The target is maltose O-acetyltransferase from Pseudoxanthobacter soli.

Target sequence: MNRFRQISRRVLSDIFILPFIAGRRLWQAAAMQRHRRKAQIGHSSKILFDGWIENPEGSPDRVVIGNNTIIRGNIFVFPHGGRISIGDWCFVGQNSYIWSSSNIEIGNRCLISHDVNIHDTNGHSINANIRHEQYKEIVYRGHPHDAPDIVASPIKIEDDAWIGFGATLLKGVHIGRGAIVASRSVVTEDVEAWTIVAGNPARLVRRIDPVDPAG

Starting binder sequence: MPRRFTDAELDELVALFENPAFRRSPRLQDRAARIIARVDPAAAGSGPEDREHYAAEYRFLAALNRRAKSREEKRELIRLMFGGGEDVEFDE

Modelled complex:
């Protein structure tokens, strides 16, 4: 009696769990193959189910992700330009957006938390008439291949940086090595290496001694 | 009104991050996550990827807290990185 019930539970568990586990592995492998058509992705890196890559221009060298990096966020290269590189041992949290029409370079061992926005462009013209015409073009034709009067400036995030949740990095900022952007901060200017900034606009809170980022 | 850490929660987080076993203990990391999730519900996570994400953040913060010179500085780092930052004050 007990042996039969034990065998039955094991068999039923194997019947329902093994196909489910195999199905998830097949879905993950297929998803990664689709991502690798849109990006260069190093070994042991993962784009999880809540992350995506959009590269309408299509060249995979526009999005380069290193080794051992986990992406739960959203990566977008605008059709009119853009390039995103993310180094090794990085994490990009859920609901984060990394959107490029110029160049976004993220180094190694960077921690990008959830709900972070990294945009190297202001997205729309400050001229209301041009902005309205760009809106109509997007609605009827999709994102334009030309983006007149839209300003973009490269973003660089050096190794060992930590971007706290809900933070926003504006175009053209340089985040120095080991710098920390506090949660919900808006970074409008360069951040010095091994400092902590906070607020909107973000300002120096504290200088920190370098730590072992591998630790 | 925004959620804020209580003094007791901050003190417990400081103690967890100072614990030498924290870096390698899922139990201690889960305890920190539960406290943080009261202020930041997104930290509650529902899967192993969420735990891996917040474990990395907690280990990074733990390393920084070893460099902080005072208990109040450690508490400030926790506020800055995990929520309750509406009362952020800048050092002069």
């Amino acid at each position: 009696m007990n042996r039969f019930r034990q065998i039955s539970r094991r068999v039923l568990s194997d019947i329902f769990i093994l196909p489910f586990i195999a199905g998830r592995r097949l879905w993950q492998a297929a998803a990664m193959q689709r991502h690798r058509r849109k990006a260069q992705i190093g070994h042991s890196s993962k784009i999880l189910f809540d992350g995506w890559i959009e590269n309408p221009e299509g060249s995979p060298d526009r999005v380069v992700i290193g080794n051992n990096t986990i992406i739960r966020g959203n990566i977008f290269v605008f059709p009119h330009g853009g390039r995103i590189s993310i180094g090794d041992w990085c994490f990009v949290g859920q609901n984060s957006y990394i959107w490029s029409s110029s160049n976004i370079e993220i180094g190694n061992r960077c921690l990008i938390s959830h709900d972070v926005n990294i945009h190297d462009t202001n997205g729309h013209s400050i001229n209301a008439n041009i902005r309205h015409e760009q809106y109509k073009e997007i609605v009827y034709r999709g994102h334009p291949h030309d983006a007149p009067d839209i300003v973009a400036s490269p973003i660089k995030i050096e190794d060992d940086a930590w971007i706290g949740f809900g933070a926003t990095l504006l175009k053209g900022v340089h985040i120095g090595r080991g710098a920390i952007v506090a949660s919900r901060s808006v970074v409008t200017e360069d951040v010095e290496a091994w400092t902590i900034v906070a607020g909107n606009p973000a300002r120096l809170v504290r200088r920190i001694d370098p730590v072992d980022p591998a630790g | 009104m925004p959620r804020r850490f209580t003094d007791a929660e901050l003190d417990e987080l400081v103690a967890l991050f100072e614990n030498p076993a924290f870096r390698r203990s899922p139990r201690l990391q889960d305890r920190a996550a539960r406290i943080i999730a009261r202020v930041d519900p997104a930290a509650a996570g529902s899967g192993p990827e969420d735990r891996e994400h917040y474990a990395a953040e907690y280990r990074f913060l733990a390393a920084l807290n070893r460099r902080a010179k005072s208990r109040e500085e450690k508490r400030e780092l926790i506020r800055l990185m995990f929520g309750g930052g509406e009362d952020v004050e800048f050092d002069e």

All structures and binding outcomes described here come from computed models of the complex, not from measurement.

The first design combines Leu64Met, Leu80Ile and Met81Val. The binder's Leu64 only grazes the target, Leu80 rests on target Ala182 and hydrogen-bonds to Ser183, and Met81 lies against Trp162 and Ile180 through Ala182. With these mutations, the binder is predicted to bind less tightly. No reliable pose emerges. Beta-branched side chains may suit helix 4 poorly at 80 and 81, but the effects cannot be separated.

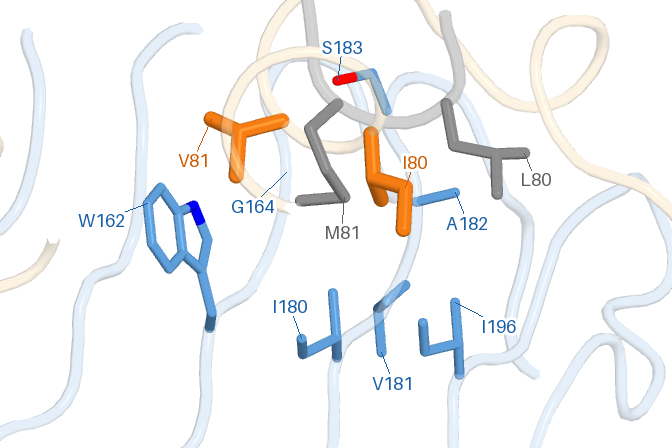
Met81Val and Leu80Ile near target Trp162, Ile180, Ala182 and Ser183, with old side chains gray, new ones orange and target residues blue. In every panel, a dashed line is a polar contact in that particular model; some don't hold up in repeat predictions, and the text doesn't count them.

The next design carries Arg67Ala, Met81Phe and Asp91Ser. Besides Met81, it alters Arg67, which leans on target Val211, and Asp91, which has no lasting contact. Predicted binding is looser, again without a dependable pose. A rigid ring may fit poorly where flexible methionine lay, though the other mutations could be responsible.

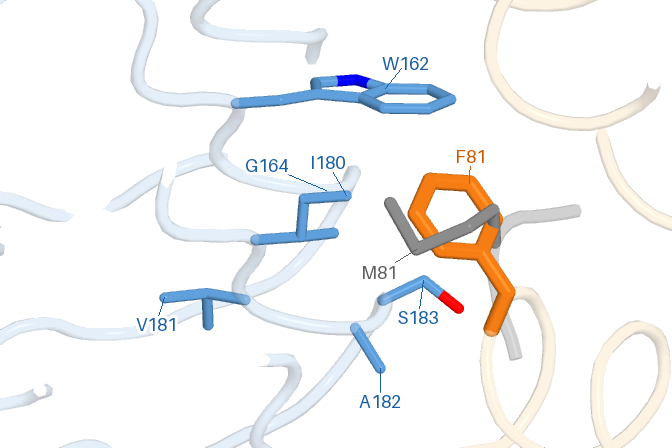
Met81Phe beside target Trp162, Ile180, Val181 and Ala182.

Arg23Glu, Glu57Ile and Glu73Leu come together. Binder Arg23 brushes the target's C-terminus, Glu57 hydrogen-bonds to target Ser113 and touches Trp162, and Glu73 forms a salt bridge with Arg206. Compared with the parent sequence, this binder shows a large loss of predicted affinity. Its placement is uncertain, but neither isoleucine nor leucine can supply a carboxylate's polar interactions, a plausible cost.

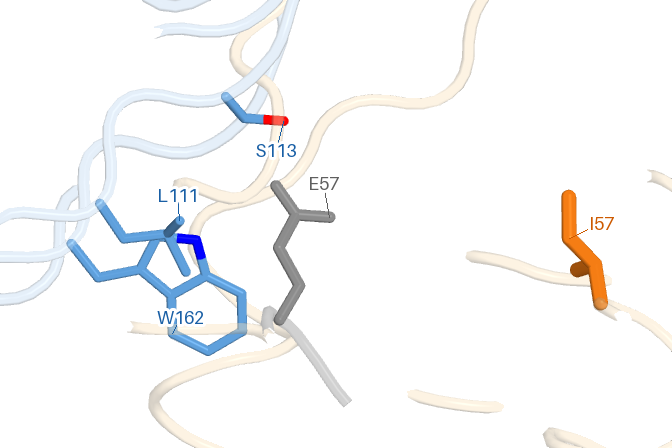
Glu57Ile, laid onto the earlier design's pose, with target Leu111, Ser113 and Trp162.

Asp40Phe, Tyr54Glu and Leu80Arg alter two residues that meet target His114, Asp40 by a hydrogen bond and Tyr54 by packing, along with the leucine on Ala182. This binder is modelled to bind far more weakly, and no trustworthy pose is found. Disturbing the His114 contacts and putting a charge on a nonpolar patch could both contribute.

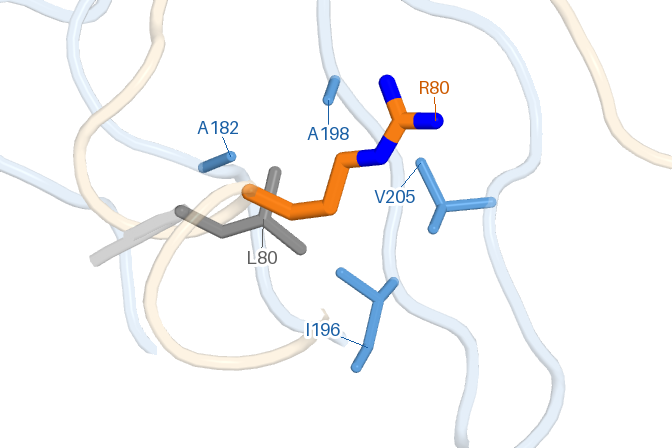
Leu80Arg near target Ala182, Ile196, Ala198 and Val205.

Glu52Lys reverses the charge of a helix 3 residue with no stable target contact. In the prediction, the design roughly matches the parent sequence. Lys52 also stays free of the target, which probably explains the tolerance. The starting sequence remains the parent.

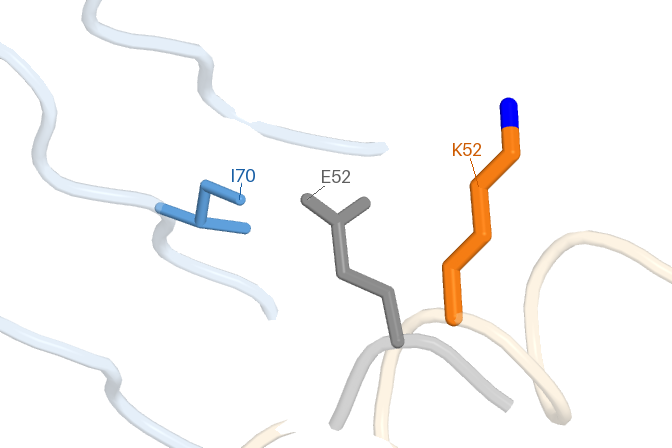
Glu52Lys and target Ile70.

Asp40Tyr and Ala42Asn change a binder loop in which both residues contact target His114 and Asp40 also touches Phe165. With this pair, the modelled binder appears to hold the target less tightly. No pose is well defined. Both aromatic replacements of Asp40 accompany losses, suggesting that a small polar group suits it better, although neither is tested alone.

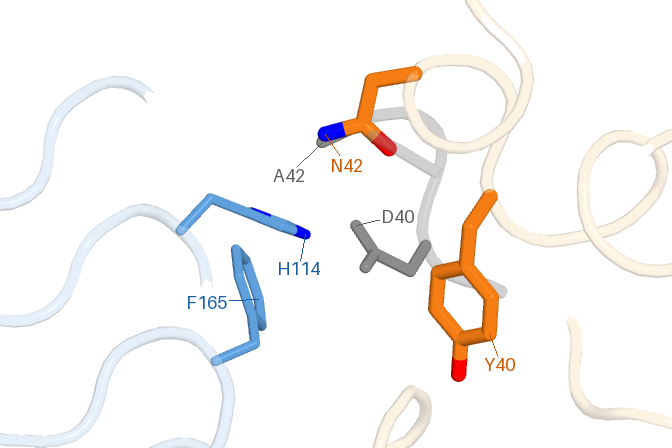
Asp40Tyr and Ala42Asn beside target His114 and Phe165.

Arg67Gln and Asp91Leu replace the arginine on target Val211 and the unengaged aspartate in the binder's tail. Predicted binding is much tighter. Gln67 hydrogen-bonds to the backbone of target Asp209, while Leu91 pairs its backbone with Leu204 and packs along Leu204 through Arg206. A nonpolar residue probably helps the tail settle on this exposed strand, but the mutations share the credit. This design becomes the parent sequence.

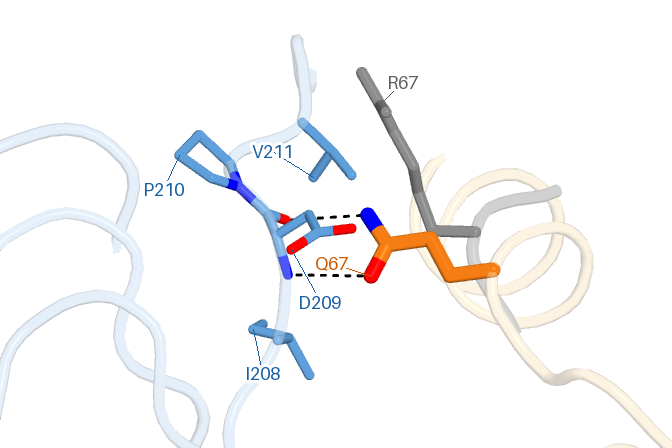
Arg67Gln with target Ile208, Asp209, Pro210 and Val211.

Glu57Asp shortens the side chain that bonds to target Ser113 while keeping its charge. Relative to the parent sequence, the binder shows a loss of computed affinity. Asp57 touches target Leu111 and Trp162, but the Ser113 bond is gone and the pose shifts. Charge alone seems insufficient, and glutamate's reach probably matters.

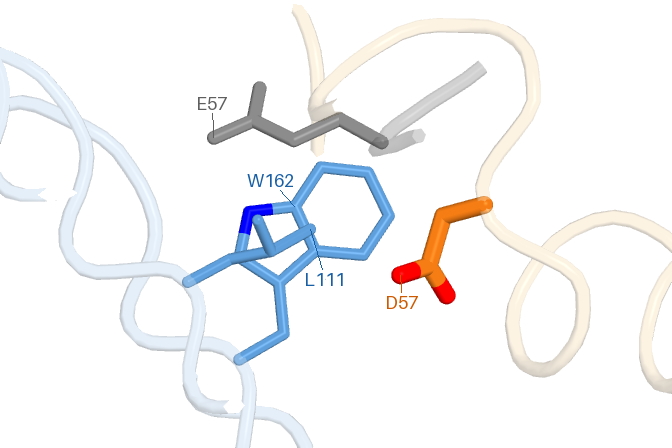
Glu57Asp with target Leu111 and Trp162, the old binder laid onto the new pose.

Glu57Thr, Gln67Arg and Gly84Tyr change the residues that hydrogen-bond to target Ser113, Asp209 and Ser183, respectively. This binder is expected to bind far more weakly than the parent sequence. In a shifted pose, Thr57 touches only target Leu111, Arg67 returns to Val211, and Tyr84 lies on Arg184. Packing has replaced a hydrogen bond at each site, apparently a poor exchange overall.

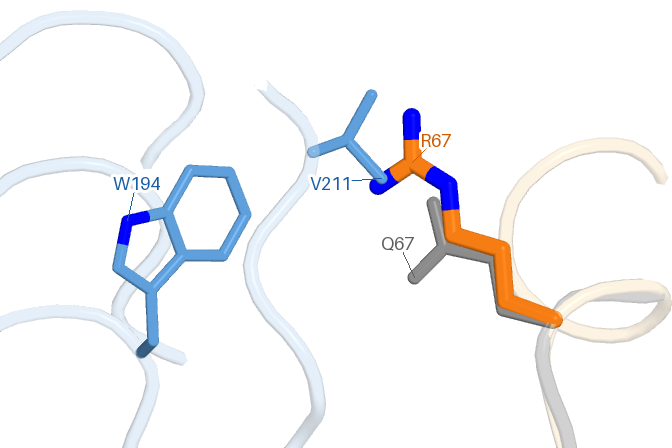
Gln67Arg with target Trp194 and Val211, the old binder laid onto the new pose.

Glu57Trp is paired with Leu64Met, altering the partner of target Ser113 and a leucine that now packs against Ile180 and Ile208. The design underperforms the parent sequence in predicted binding. Met64 keeps the leucine's contacts, while Trp57 covers target Leu111 and Trp162 without bonding to Ser113. That missing bond is the likelier cause, as with the shorter replacements.

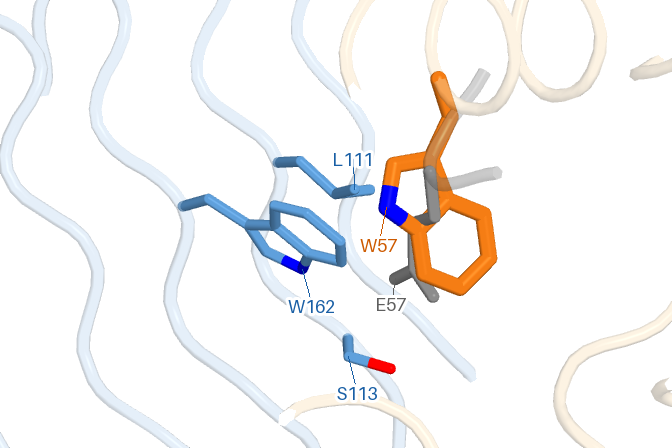
Glu57Trp beside target Leu111, Ser113 and Trp162.

Glu49Lys reverses a binder charge that pairs with target Lys46, on a side chain also touching Leu48 and Ile70. With this mutation, the binder appears in the model to bind less tightly. Lys49 makes no lasting contact, probably because Lys46 repels it. Unlike the earlier reversal at 52, this one breaks a salt bridge.

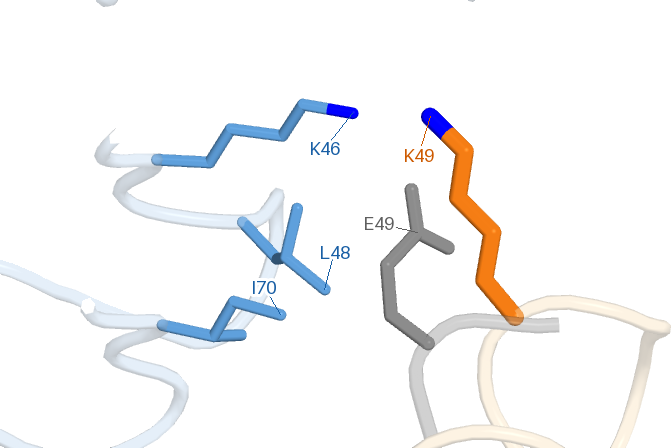
Glu49Lys near target Lys46, Leu48 and Ile70.

The next design carries Phe60Trp, Gln67Lys and Leu91Glu. Binder Phe60 sits among target Trp162, Ile180, Val211 and Pro213, Gln67 bonds to Asp209, and Leu91 lies along the Leu204 strand. Predicted binding is looser. Trp60 contacts target Asp160 and Trp162, while Lys67 and Glu91 merely skim their former partners. Losing both of those attachments may explain the decline, though the larger ring could contribute.

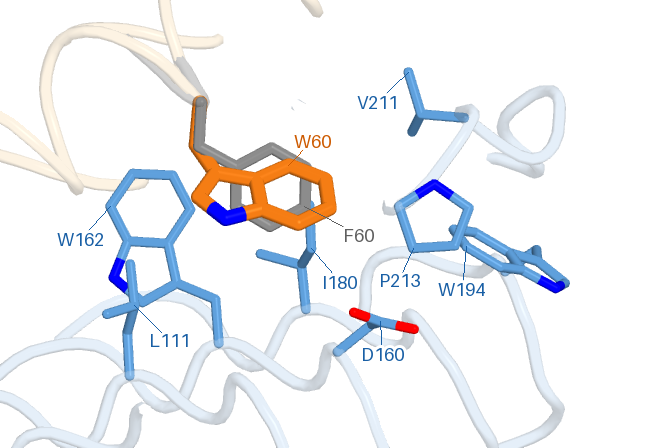
Phe60Trp among target Asp160, Trp162, Ile180, Val211 and Pro213.

Ala42Val, Leu77Val and Leu80Phe are all nonpolar exchanges. Binder Ala42 touches target His114, Leu77 grazes Ile196, and Leu80 packs against Ala182, Ile196 and Val205. Against the parent sequence, the binder shows a large drop in predicted affinity. Val42 adds contact with target Gln94, Val77 remains marginal, Phe80 leaves Ala182, and binder Glu57 loses its Ser113 bond. Poorer fit may unsettle the helices, but these modest changes do not fully explain so large a loss.

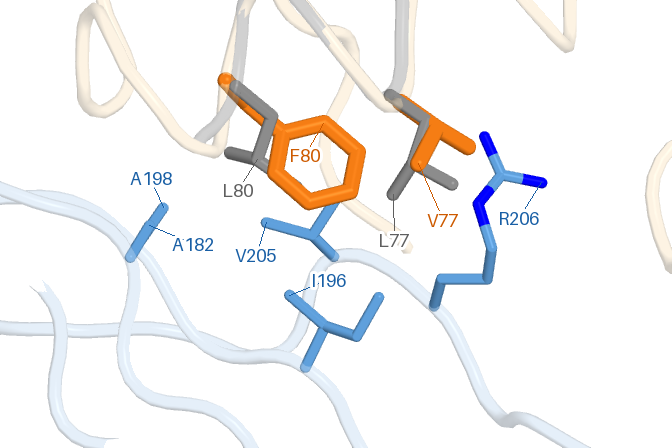
Leu80Phe and Leu77Val with target Ala182, Ile196, Val205 and Arg206.

His53Val and Val88Trp change residues resting on target Phe91 and Val205, respectively. This binder is computed to bind more weakly. Val53 still meets Phe91, but Trp88 finds no stable contact. The indole may be too bulky for valine's place, and the valine in helix 3 may carry a cost of its own.

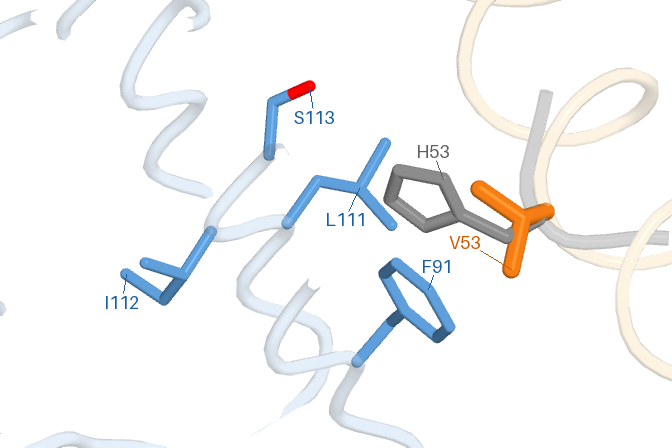
His53Val beside target Phe91, Leu111 and Ser113.

Phe60Arg puts a charged side chain in place of the ring packed against target Trp162, Ile180, Val211 and Pro213. The design far outperforms the parent sequence in predicted binding. Arg60 packs against target Leu111, Trp162 and Pro213 and hydrogen-bonds to the backbones of Arg109, Asp160 and Ala161. This apparently greasy site thus offers carbonyl oxygens that phenylalanine cannot use. Arginine probably succeeds by supplying both a nonpolar stem and a hydrogen-bond-donating tip. The mutation is carried forward.

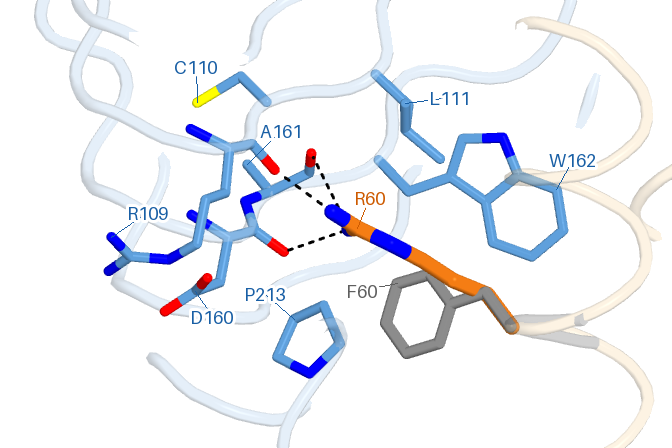
Phe60Arg with target Arg109, Leu111, Asp160, Ala161, Trp162 and Pro213.

Leu61Ala trims another binder residue lying on target Trp162. With this mutation, the binder is predicted to bind about as tightly. Ala61 still touches the ring, so the rest of the leucine seems dispensable. Some tail contacts with target Leu204 and Val205 also lapse without evident cost. The parent sequence keeps Leu61.

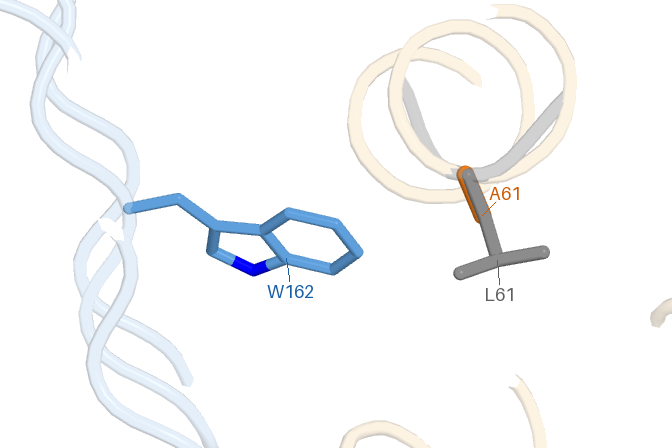
Leu61Ala against target Trp162.

Gly45Ser, Gly85Ala and Phe90Tyr all fall in binder loops. Gly45 has no regular contact, Gly85 brushes target Ser183, and Phe90 lies on Arg203 and Val205. Predicted binding is tighter. Tyr90 keeps that packing and adds a hydrogen bond to the backbone of target Ala198, while Ser45 and Ala85 make no lasting contact. The hydroxyl is an attractive explanation, but replacing glycines may also stiffen the loops. All three mutations enter the parent sequence.

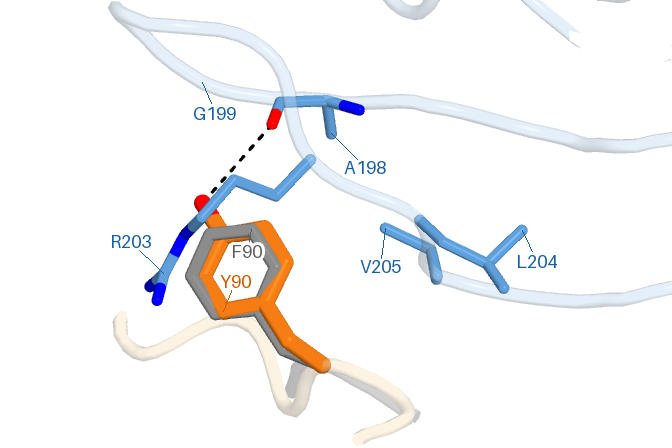
Phe90Tyr with target Ala198, Arg203 and Val205.

Asp40Gln, Arg60Asp and Leu91Phe alter the binder's attachments to target His114, the backbone around Asp160, and the Leu204 strand. Compared with the parent sequence, this binder shows a large loss of modelled affinity. Gln40 preserves the His114 bond, but Asp60 retains only contact with Trp162. Phe91 moves to target Ala198, Gly199 and Arg203, and binder Tyr90 loses its bond to Ala198. A short acid cannot donate to carbonyls as arginine does, which likely compounds the tail's rearrangement.

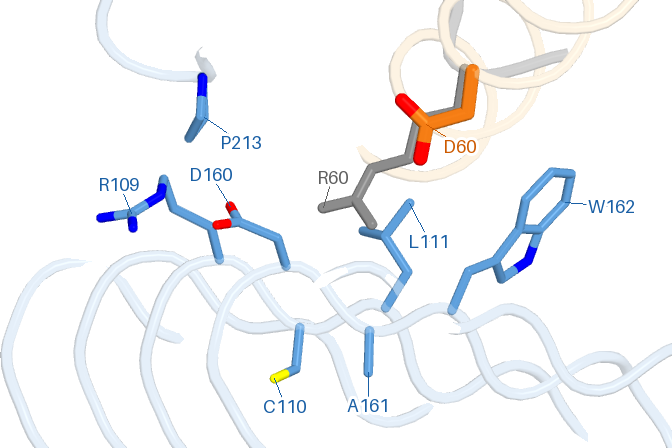
Arg60Asp with target Arg109, Asp160, Ala161 and Trp162.

The best design overall carries Gly45Ser, Phe60Arg, Arg67Gln, Gly85Ala, Phe90Tyr and Asp91Leu. It is predicted to bind far better than the starting binder, with a confidently modelled interface.

Final binder sequence: MPRRFTDAELDELVALFENPAFRRSPRLQDRAARIIARVDPAAASSGPEDREHYAAEYRRLAALNRQAKSREEKRELIRLMFGGAEDVEYLE

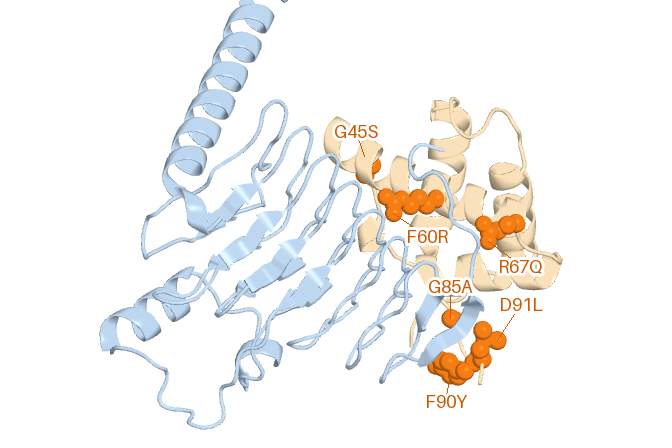
The whole final complex, with the target pale blue, the binder pale orange and side chains that differ from the start as orange spheres.

The predictions favor a binder that covers the nonpolar surface around target Trp162 while satisfying the polar groups at its edges. On binder helix 3, single mutations support arginine at 60 for the target's backbone carbonyls, glutamate at 57 to reach Ser113, and glutamate at 49 opposite Lys46. Position 61 accepts alanine, and 52 tolerates a charge reversal in the starting binder.

Other preferences rest on combined mutations and are less certain. The models favor binder Gln67 against the backbone of target Asp209, and Tyr90 and Leu91 along the strands bearing Ala198 and Leu204. They also favor keeping binder Leu80 and Met81 around target Ala182, Glu73 opposite Arg206, a compact Val88 on Val205, and small residues at 40 and 42 beside His114.

The predictions argue against shortening or replacing Glu57, placing a positive charge at 49 or an acid at 60 or 91, and forcing aromatic rings into 40, 80, 81 or 88. On this target, side chains that both pack and place a hydrogen bond tend to fare better in the models than added bulk.